# Designing a minibinder against an Imm33 domain protein

An isoleucine sits in a loop of the target, a greasy side chain at a site otherwise rich in aspartate and glutamate. The target is a bacterial Imm33 domain-containing immunity protein, and the binder is a helical miniprotein of 94 residues.

Target: MKKNFAIPLEKIKPVAEGYGGCFATDVIMVDGEPVGYMYREEADFEEDSGWRFLAGIESQNYLDDANNTGIYDINEVANYDPNIIPMLDSPVGSAFEWDEETESFVAVDEEDDEEE

Starting binder: PSPEEERERLRRLADYLIEAVQEFLAVSGQTDNVKKVRRLARMYVRSMKRFLGEEKVKEYRSRLKNASLEAIEETMEEAFALFKIRLEEIQRAQ

Folding the sequences together gives this model.
């Protein structure tokens, strides 16, 4: 099924090539909302960078429906929100949220160490 | 962006948030992964900023840091109640 992407493919420019594939939700790629949350996990396939991008308003049921998420080249997502680019070299396990006050992605510090 | 476009975007944002938070409150007590629940709560509260205002978002996110599951649920119920009040005020003014 073809999606009606907010940025037509022919208008995508090379701004972040070589980072590989990622997942992004339709709130970003179809509705055109900027990235609000991004995290890097273990890759699911060879070209997968491990990056996952959310607008930050998706319900868990929304995320569980595979039709609401797609696989993209990171360069495509960077055309929707170039503010992700400085974070792309961060290691697996990294997570960032958009902070409107500083106009930057900031690390999410909600992960607790294991302190049993 | 025109006033009408901004109003429509806020409506869409509110609709997403209502669904997400209602689902969150319905199932958050059924998981043993408190860290994941806390992460979602902090993310949703941040996303309510257009309705709650910066000061309330900072207050709620501070209460969510290291919070127990019960405290997370209480904080999210309070935040969602205020969000709905602010949404009604916006809708009435339009």
């Amino acid at each position: 099924m073809k999606k009606n992407f907010a940025i037509p493919l022919e208008k995508i420019k090379p701004v972040a090539e070589g980072y590989g594939g990622c997942f992004a939700t339709d709130v970003i790629m179809v509705d055109g909302e900027p990235v609000g949350y991004m995290y890097r996990e273990e890759a699911d396939f060879e070209e997968d960078s491990g990056w996952r991008f959310l607008a930050g308003i998706e319900s868990q049921n929304y995320l569980d429906d595979a039709n609401n998420t797609g696989i993209y080249d990171i360069n495509e997502v960077a055309n929707y929100d170039p503010n992700i680019i400085p974070m792309l070299d961060s290691p697996v396990g990294s997570a960032f949220e958009w902070d409107e006050e500083t106009e930057s992605f900031v690390a999410v510090d909600e992960e607790d160490d294991e302190e049993e | 962006p025109s006033p009408e476009e901004e109003r429509e975007r806020l409506r869409r944002l509110a609709d997403y948030l209502i669904e997400a938070v209602q689902e969150f409150l319905a199932v958050s007590g059924q998981t043993d992964n408190v860290k994941k629940v806390r992460r979602l709560a902090r993310m949703y509260v941040r996303s309510m900023k257009r309705f709650l205002g910066e000061e309330k978002v900072k207050e709620y996110r501070s209460r969510l840091k290291n919070a127990s599951l019960e405290a997370i649920e209480e904080t999210m119920e309070e935040a969602f109640a205020l969000f709905k009040i602010r949404l009604e005020e916006i809708q009435r003014a339009q």

Every structure here, and every gain, loss or tie, is a computed estimate rather than a measurement. Each candidate makes substitutions in the running best, initially the starting binder, and is compared with it.

## 1. Y16Q+M43R

Q: Tyr16, in the binder's first helix, rests against target Val27, Ile57 and Tyr62 and hydrogen-bonds to Asp31. Met43, in the second, lies on target Tyr37 and Gly56. Any binding benefit from Y16Q+M43R?

A: None. It is a large predicted liability, with no reliable pose to inspect. Both substitutions put polar groups where nonpolar surfaces met, a plausible cause.

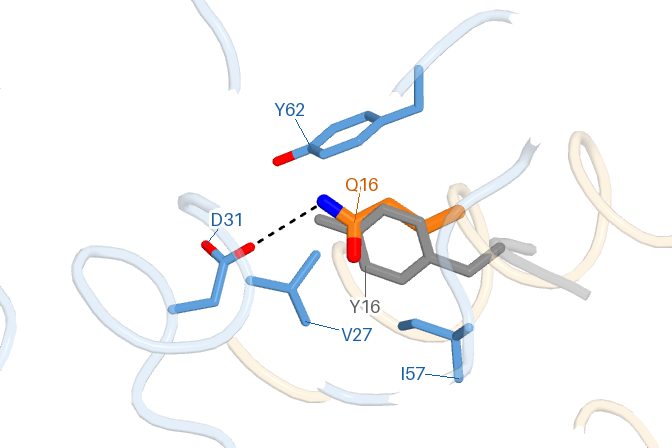
Y16Q beside target Val27, Asp31, Ile57 and Tyr62, with the old side chain gray, the new one orange and target residues blue. Throughout, dashed lines are the polar contacts of just the one model drawn; the description keeps to bonds found in a majority of the models.

## 2. A20V+R42F

Q: Binder Ala20 sits against target Ser59, and Arg42 forms a salt bridge with target Asp109. Is A20V+R42F bad news for binding?

A: Yes, predicted binding suffers badly, and the binder cannot be placed with confidence. Branched valine may crowd the loop, or phenylalanine may suit its acidic surroundings poorly.

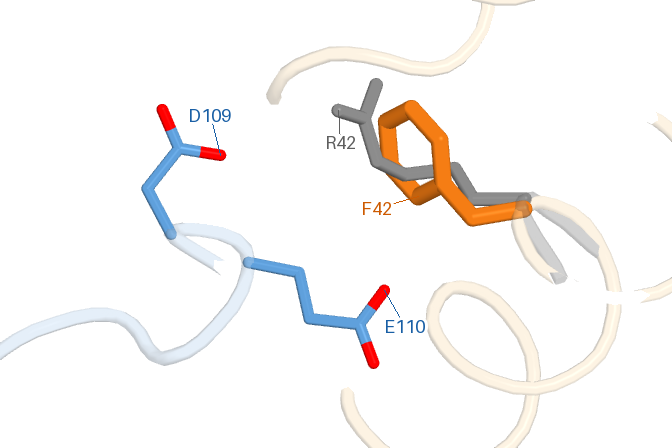
R42F, laid onto the earlier design's pose, with target Asp109 and Glu110.

## 3. Y16L+S47N

Q: Binder Tyr16 spans the patch around target Ile57, while Ser47 hydrogen-bonds to the backbone of target Gly56. Is binding lost with Y16L+S47N?

A: Yes, modelled binding declines sharply. Both new residues touch target Ile57, but leucine misses Val27, Tyr62 and Asp31. Staying hydrophobic may not replace tyrosine's reach and hydroxyl, though asparagine could share the blame.

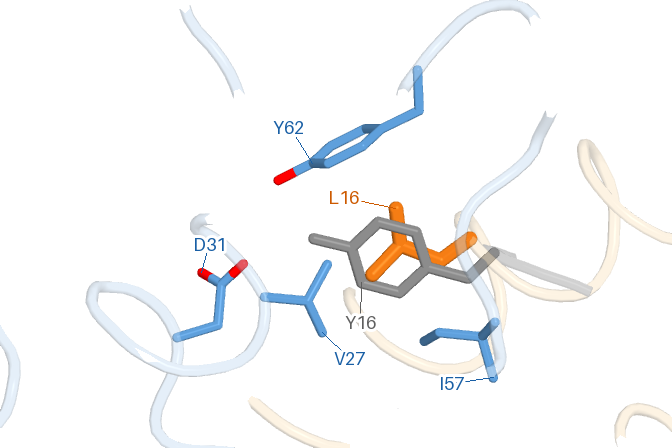
Y16L with target Val27, Asp31, Ile57 and Tyr62.

## 4. R39H+S47M

Q: Binder Arg39 lies against target Tyr37 and makes a backbone hydrogen bond with Glu110. Ser47 bonds to the target's Gly56 backbone. Does R39H+S47M benefit binding?

A: No, the predicted cost is large, and no trustworthy pose emerges. Histidine lacks arginine's reach, and methionine may be too bulky so near the target backbone.

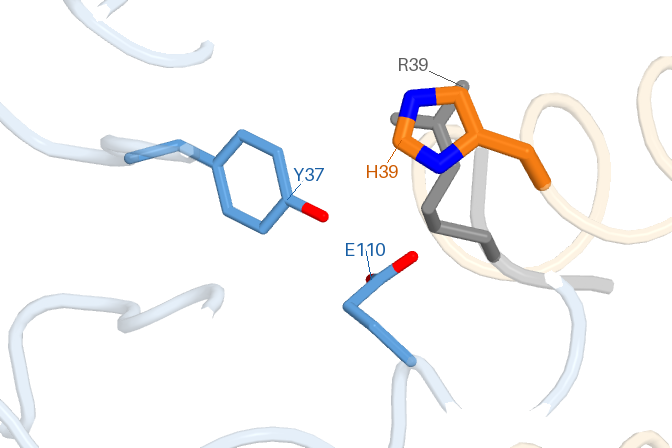
R39H with target Tyr37 and Glu110.

## 5. A20G+K49E

Q: Binder Ala20 touches target Ser59, and Lys49 pairs with target Glu100. Does A20G+K49E spell trouble?

A: Yes, computed binding suffers greatly. Gly20 only grazes the target loop, and Glu49 faces the like charge of Glu100. The binder shifts, losing its Ser47 hydrogen bond and its Lys58 salt bridge to target Glu101. Repulsion is a likely contributor, and glycine may also loosen the helix.

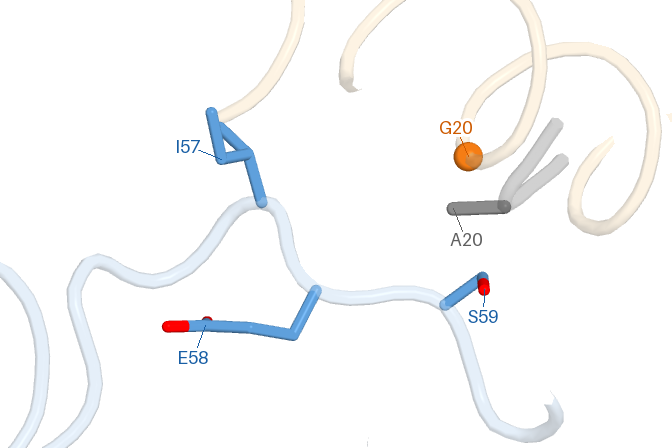
A20G with target Ile57, Glu58 and Ser59.

## 6. Y44L+S47Y

Q: Binder Tyr44 and Ser47 hydrogen-bond to the target backbone at Glu58 and Gly56, respectively. Is binding lost with Y44L+S47Y?

A: Yes, the prediction falls steeply. Leu44 meets target Ile57, while Tyr47 lies against Glu33 and Ile57 and bonds to the Ala55 backbone. But the binder moves, and its Leu17 and Ala20 lose their packing. The big ring may win its contacts by displacing others.

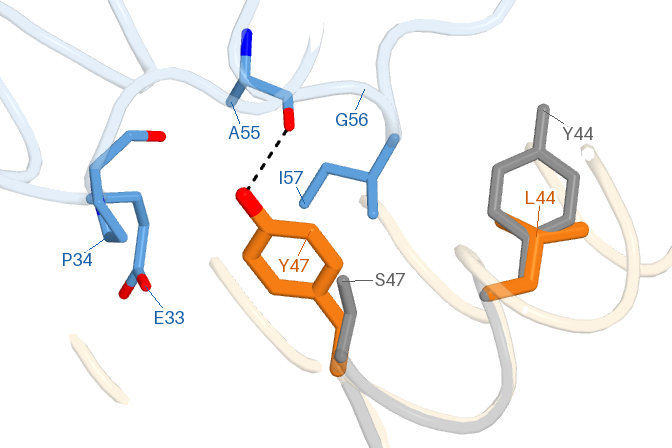
S47Y and Y44L, with the old binder laid onto the new pose, beside target Glu33, Pro34, Ala55, Gly56 and Ile57.

## 7. R42Q+K58I

Q: Binder Arg42 pairs with target Asp109, and Lys58, in the third helix, with target Glu101. Any benefit from R42Q+K58I?

A: No benefit and no harm is predicted, so the running best stands. Neither new residue keeps a steady target contact. These salt bridges seem dispensable, perhaps because water competes well for exposed charges.

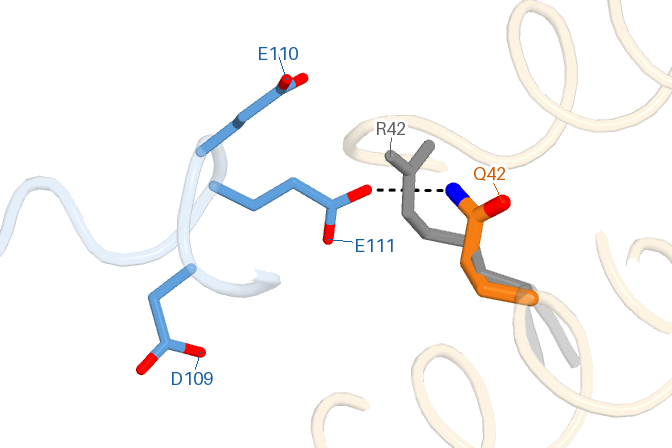
R42Q with target Asp109, Glu110 and Glu111.

## 8. L40D+N66G

Q: Binder Leu40 rests on target Gln60, and Asn66, in a loop, brushes target Asp112. Is L40D+N66G bad news?

A: No, good news: predicted binding rises, and both substitutions enter the running best. Neither new residue holds onto the target, although binder Glu23 gains packing against target Ser59. That also happens in candidates 3, 5 and 6, so the contacts do not explain the gain.

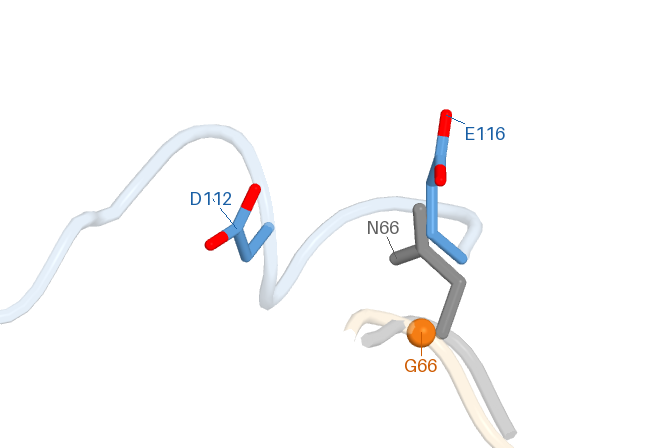
N66G with target Asp112 and Glu116.

## 9. E19D+Y44F

Q: In the new running best, Glu19 touches and hydrogen-bonds to target Ser59. Tyr44 lies on target Ile57 and bonds to the Glu58 backbone. Is binding lost with E19D+Y44F?

A: Yes, modelled binding declines. The shorter Asp19 scarcely reaches Ser59. Phe44 lies on target Gly56 and Ile57 but has no hydroxyl for the backbone bond. Conservative substitutions can still remove hydrogen bonds, which probably matters here.

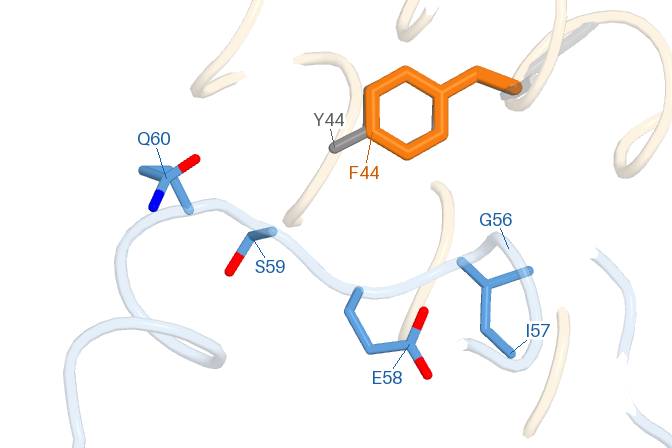
Y44F with target Gly56, Ile57, Glu58, Ser59 and Gln60.

## 10. R9K+E23A

Q: Binder Arg9 pairs with target Glu33. Glu23 lies along target Ser59, Gln60 and Asn61, hydrogen-bonding to the latter two. Any benefit from R9K+E23A?

A: None, it is a predicted liability. Lys9 keeps the charge but hardly meets Glu33, and Ala23 only skims Ser59 and Asn61. A carboxylate suits exposed backbone amides at the start of a helix, so its removal may hurt, as may lysine's shorter reach.

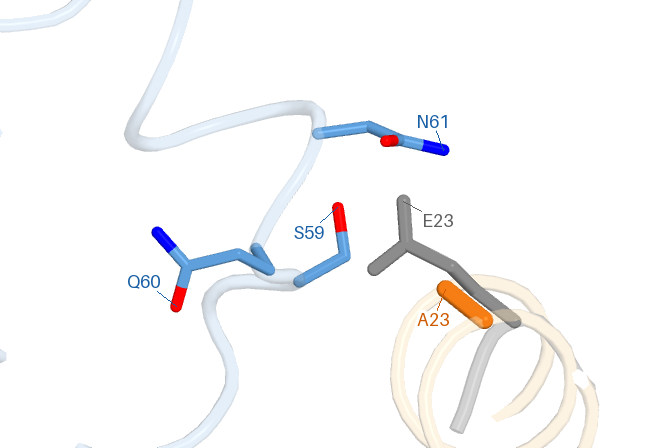
E23A with target Ser59, Gln60 and Asn61.

## 11. R38K+S47G

Q: Binder Arg38 has no lasting target contact, and Ser47 bonds to the target's Gly56 backbone. Is R38K+S47G bad news?

A: No, predicted binding rises, and both substitutions are carried forward. Lys38 brushes target Asp112 and Asp113, and Gly47 brushes Ile57. Binder Arg46 gains a hydrogen bond to the target's Ala55 backbone and a salt bridge with Glu100, while Lys58 settles against Glu101. Glycine may let the helix sit closer, which fits the losses with larger residues at 47, though Lys38 could contribute.

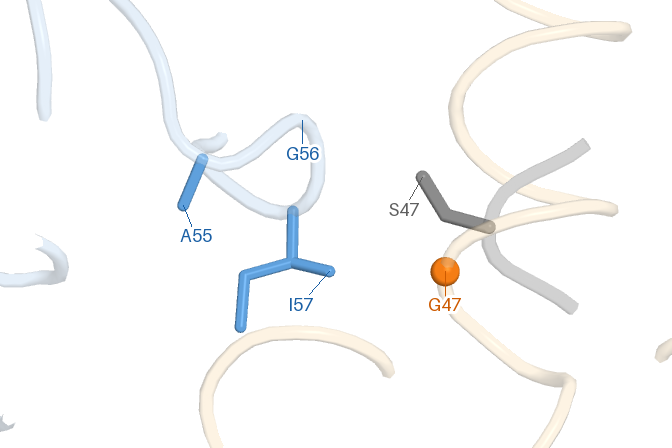
S47G with target Ala55, Gly56 and Ile57.

## 12. R61Y+L64M

Q: Binder Arg61 forms a salt bridge with target Glu97, while Leu64 makes no steady target contact. Is binding lost with R61Y+L64M?

A: Yes, computed binding declines. Neither replacement engages the target, and binder Arg46 loses its salt bridge to Glu100. This acidic stretch probably favors a positive partner at 61.

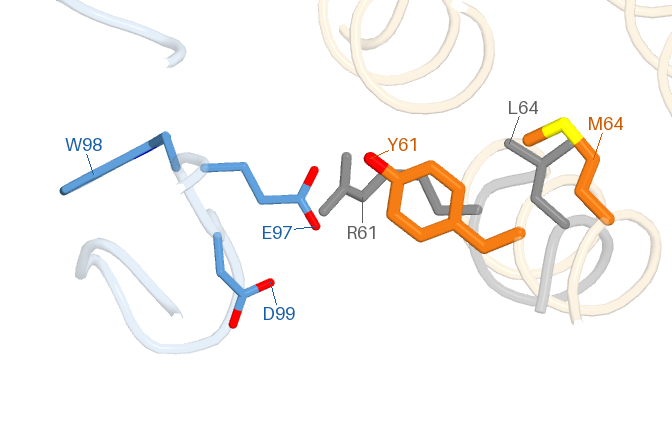
R61Y and L64M with target Glu97, Trp98 and Asp99.

## 13. R12H+R50Y

Q: Binder Arg12 pairs with target Asp31, and Arg50 with target Glu33. Any benefit from R12H+R50Y?

A: The prediction shows neither benefit nor harm, and the running best is unchanged. His12 hydrogen-bonds to Asp31, Tyr50 has no steady partner, and binder Tyr44 gains packing on target Glu58. A hydrogen bond may be enough at 12.

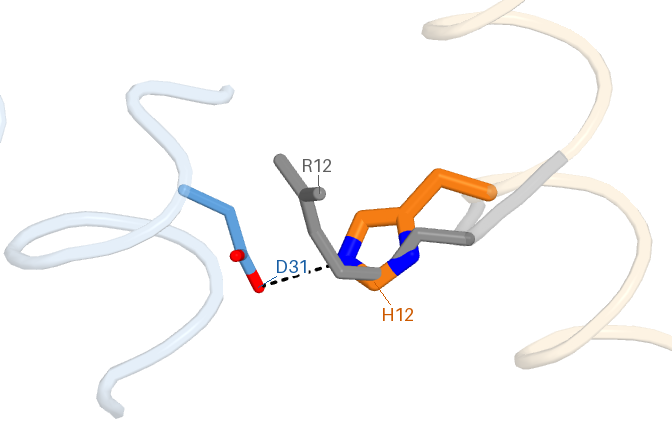
R12H with target Asp31.

## 14. Y16V+K49Y

Q: Binder Tyr16 covers target Val27, Asp31, Ile57 and Tyr62, bonding to Asp31. Lys49 lies against target Glu100 in a salt bridge. Does Y16V+K49Y spell trouble?

A: Yes, predicted binding suffers heavily. Val16 reaches only Ile57, and Tyr49 touches Glu100 without a charge to pair. Binder Glu19 also lets go of target Ser59, and Arg46 of Ala55. Like leucine, valine seems too small for the patch.

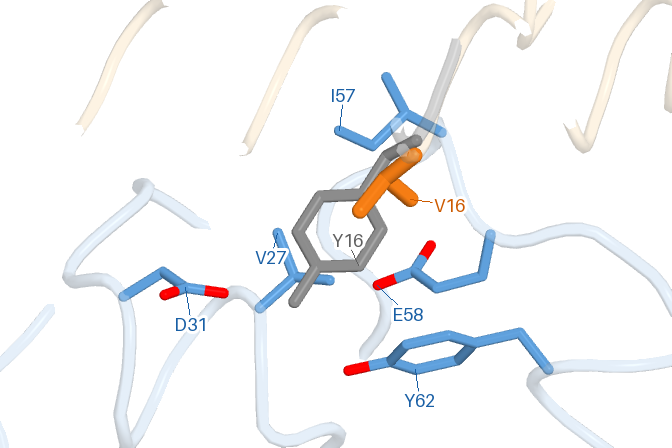
Y16V with target Val27, Asp31, Ile57, Glu58 and Tyr62.

## 15. R12A+L13F

Q: Binder Arg12 pairs with target Asp31, and neighboring Leu13 rests on target Glu33. Is binding lost with R12A+L13F?

A: Yes, the predicted decline is large, and the pose is uncertain. Unlike histidine, alanine cannot offer Asp31 a side-chain hydrogen bond, and phenylalanine may overfill the space at 13.

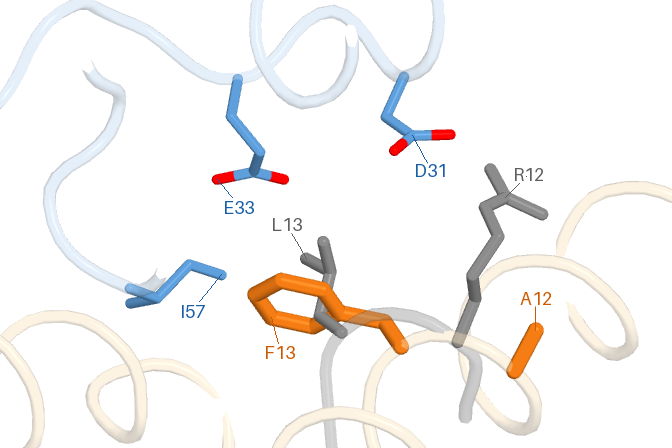
L13F and R12A with target Asp31, Glu33 and Ile57.

## 16. R12E+R61T

Q: Binder Arg12 and Arg61 form salt bridges with target Asp31 and Glu97, respectively. Any benefit from R12E+R61T?

A: None. It is a severe predicted liability, with no dependable pose. Glu12 would face another acid, and threonine is short and uncharged. Both plausibly weaken attraction to this negative surface.

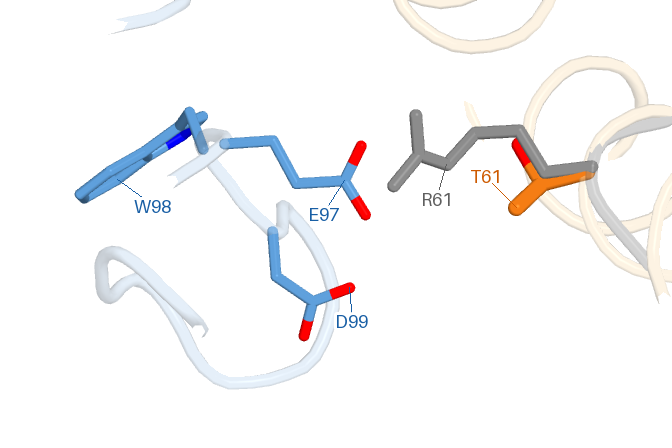
R61T, laid onto the earlier design's pose, with target Glu97, Trp98 and Asp99.

## 17. E19N+K58H

Q: Binder Glu19 bonds to target Ser59, and Lys58 lies against target Glu101 in a salt bridge. Is E19N+K58H bad news?

A: No, the prediction is neutral, and the running best stays. Asn19 makes only glancing contact with Ser59, while His58 hydrogen-bonds to Glu101. The Ser59 bond appears optional, which points toward Y44F as the costlier part of candidate 9, without proving it.

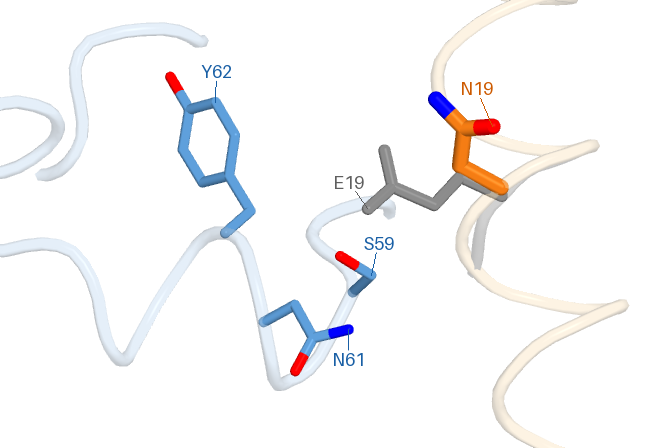
E19N with target Ser59, Asn61 and Tyr62.

## 18. Y16W+R39Q

Q: Binder Tyr16 covers the patch around target Ile57 and bonds to Asp31, while Arg39 lies on target Tyr37. Is binding lost with Y16W+R39Q?

A: Yes, modelled binding declines. Trp16 still covers Val27, Asp31 and Ile57, but loses Tyr62 and the hydrogen bond. Gln39 bonds to Tyr37 instead of lying on it. The drop is milder than in the other candidates altering Tyr16, suggesting that a large ring preserves part of its role.

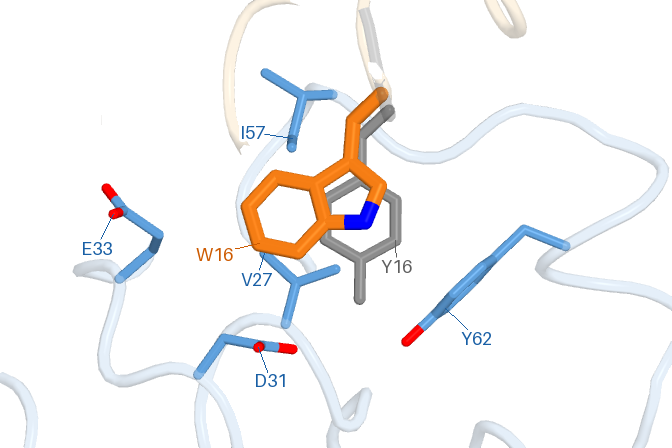
Y16W with target Val27, Asp31, Glu33, Ile57 and Tyr62.

## What the target wants

The best design overall is candidate 11, carrying R38K+L40D+S47G+N66G. It is predicted to bind far better than the start, with a confidently modelled interface.

Final binder: PSPEEERERLRRLADYLIEAVQEFLAVSGQTDNVKKVKRDARMYVRGMKRFLGEEKVKEYRSRLKGASLEAIEETMEEAFALFKIRLEEIQRAQ

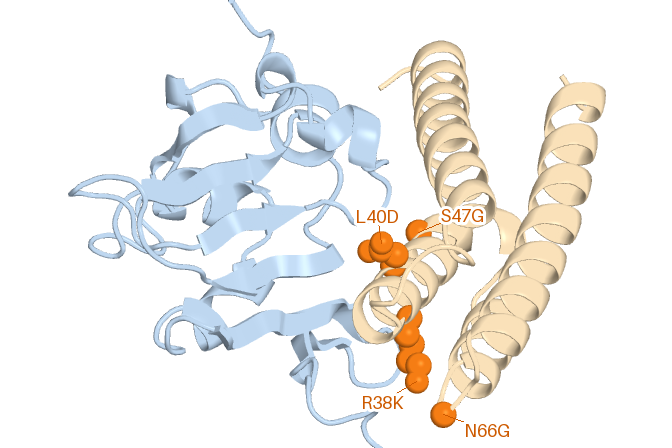
The whole final complex, with the target pale blue, the binder pale orange and side chains that differ from the start as orange spheres.

Because substitutions came in pairs, each position's preference is an inference. The predictions favor a binder that surrounds target Ile57 with Tyr16, Leu17 and Tyr44, while Met43 and Arg39 lie on target Tyr37. Both binder tyrosines offer a ring for packing and a hydroxyl for hydrogen bonding. Near the target loop, they favor small side chains: alanine at 20 and glycine at 47.

Around that center, they favor Glu23 against the target's Gln60 and Asn61 backbone, a hydrogen-bond donor at 12 for target Asp31, and positive residues at 9, 46, 49 and 61 for target Glu33, Glu100 and Glu97. Binder positions 19, 42, 50 and 58 tolerate some change.

They disfavor replacing Tyr16, adding bulk at 13, 20 or 47, stripping the hydroxyl from 44, and placing acids at 12 or 49, opposite the target's own.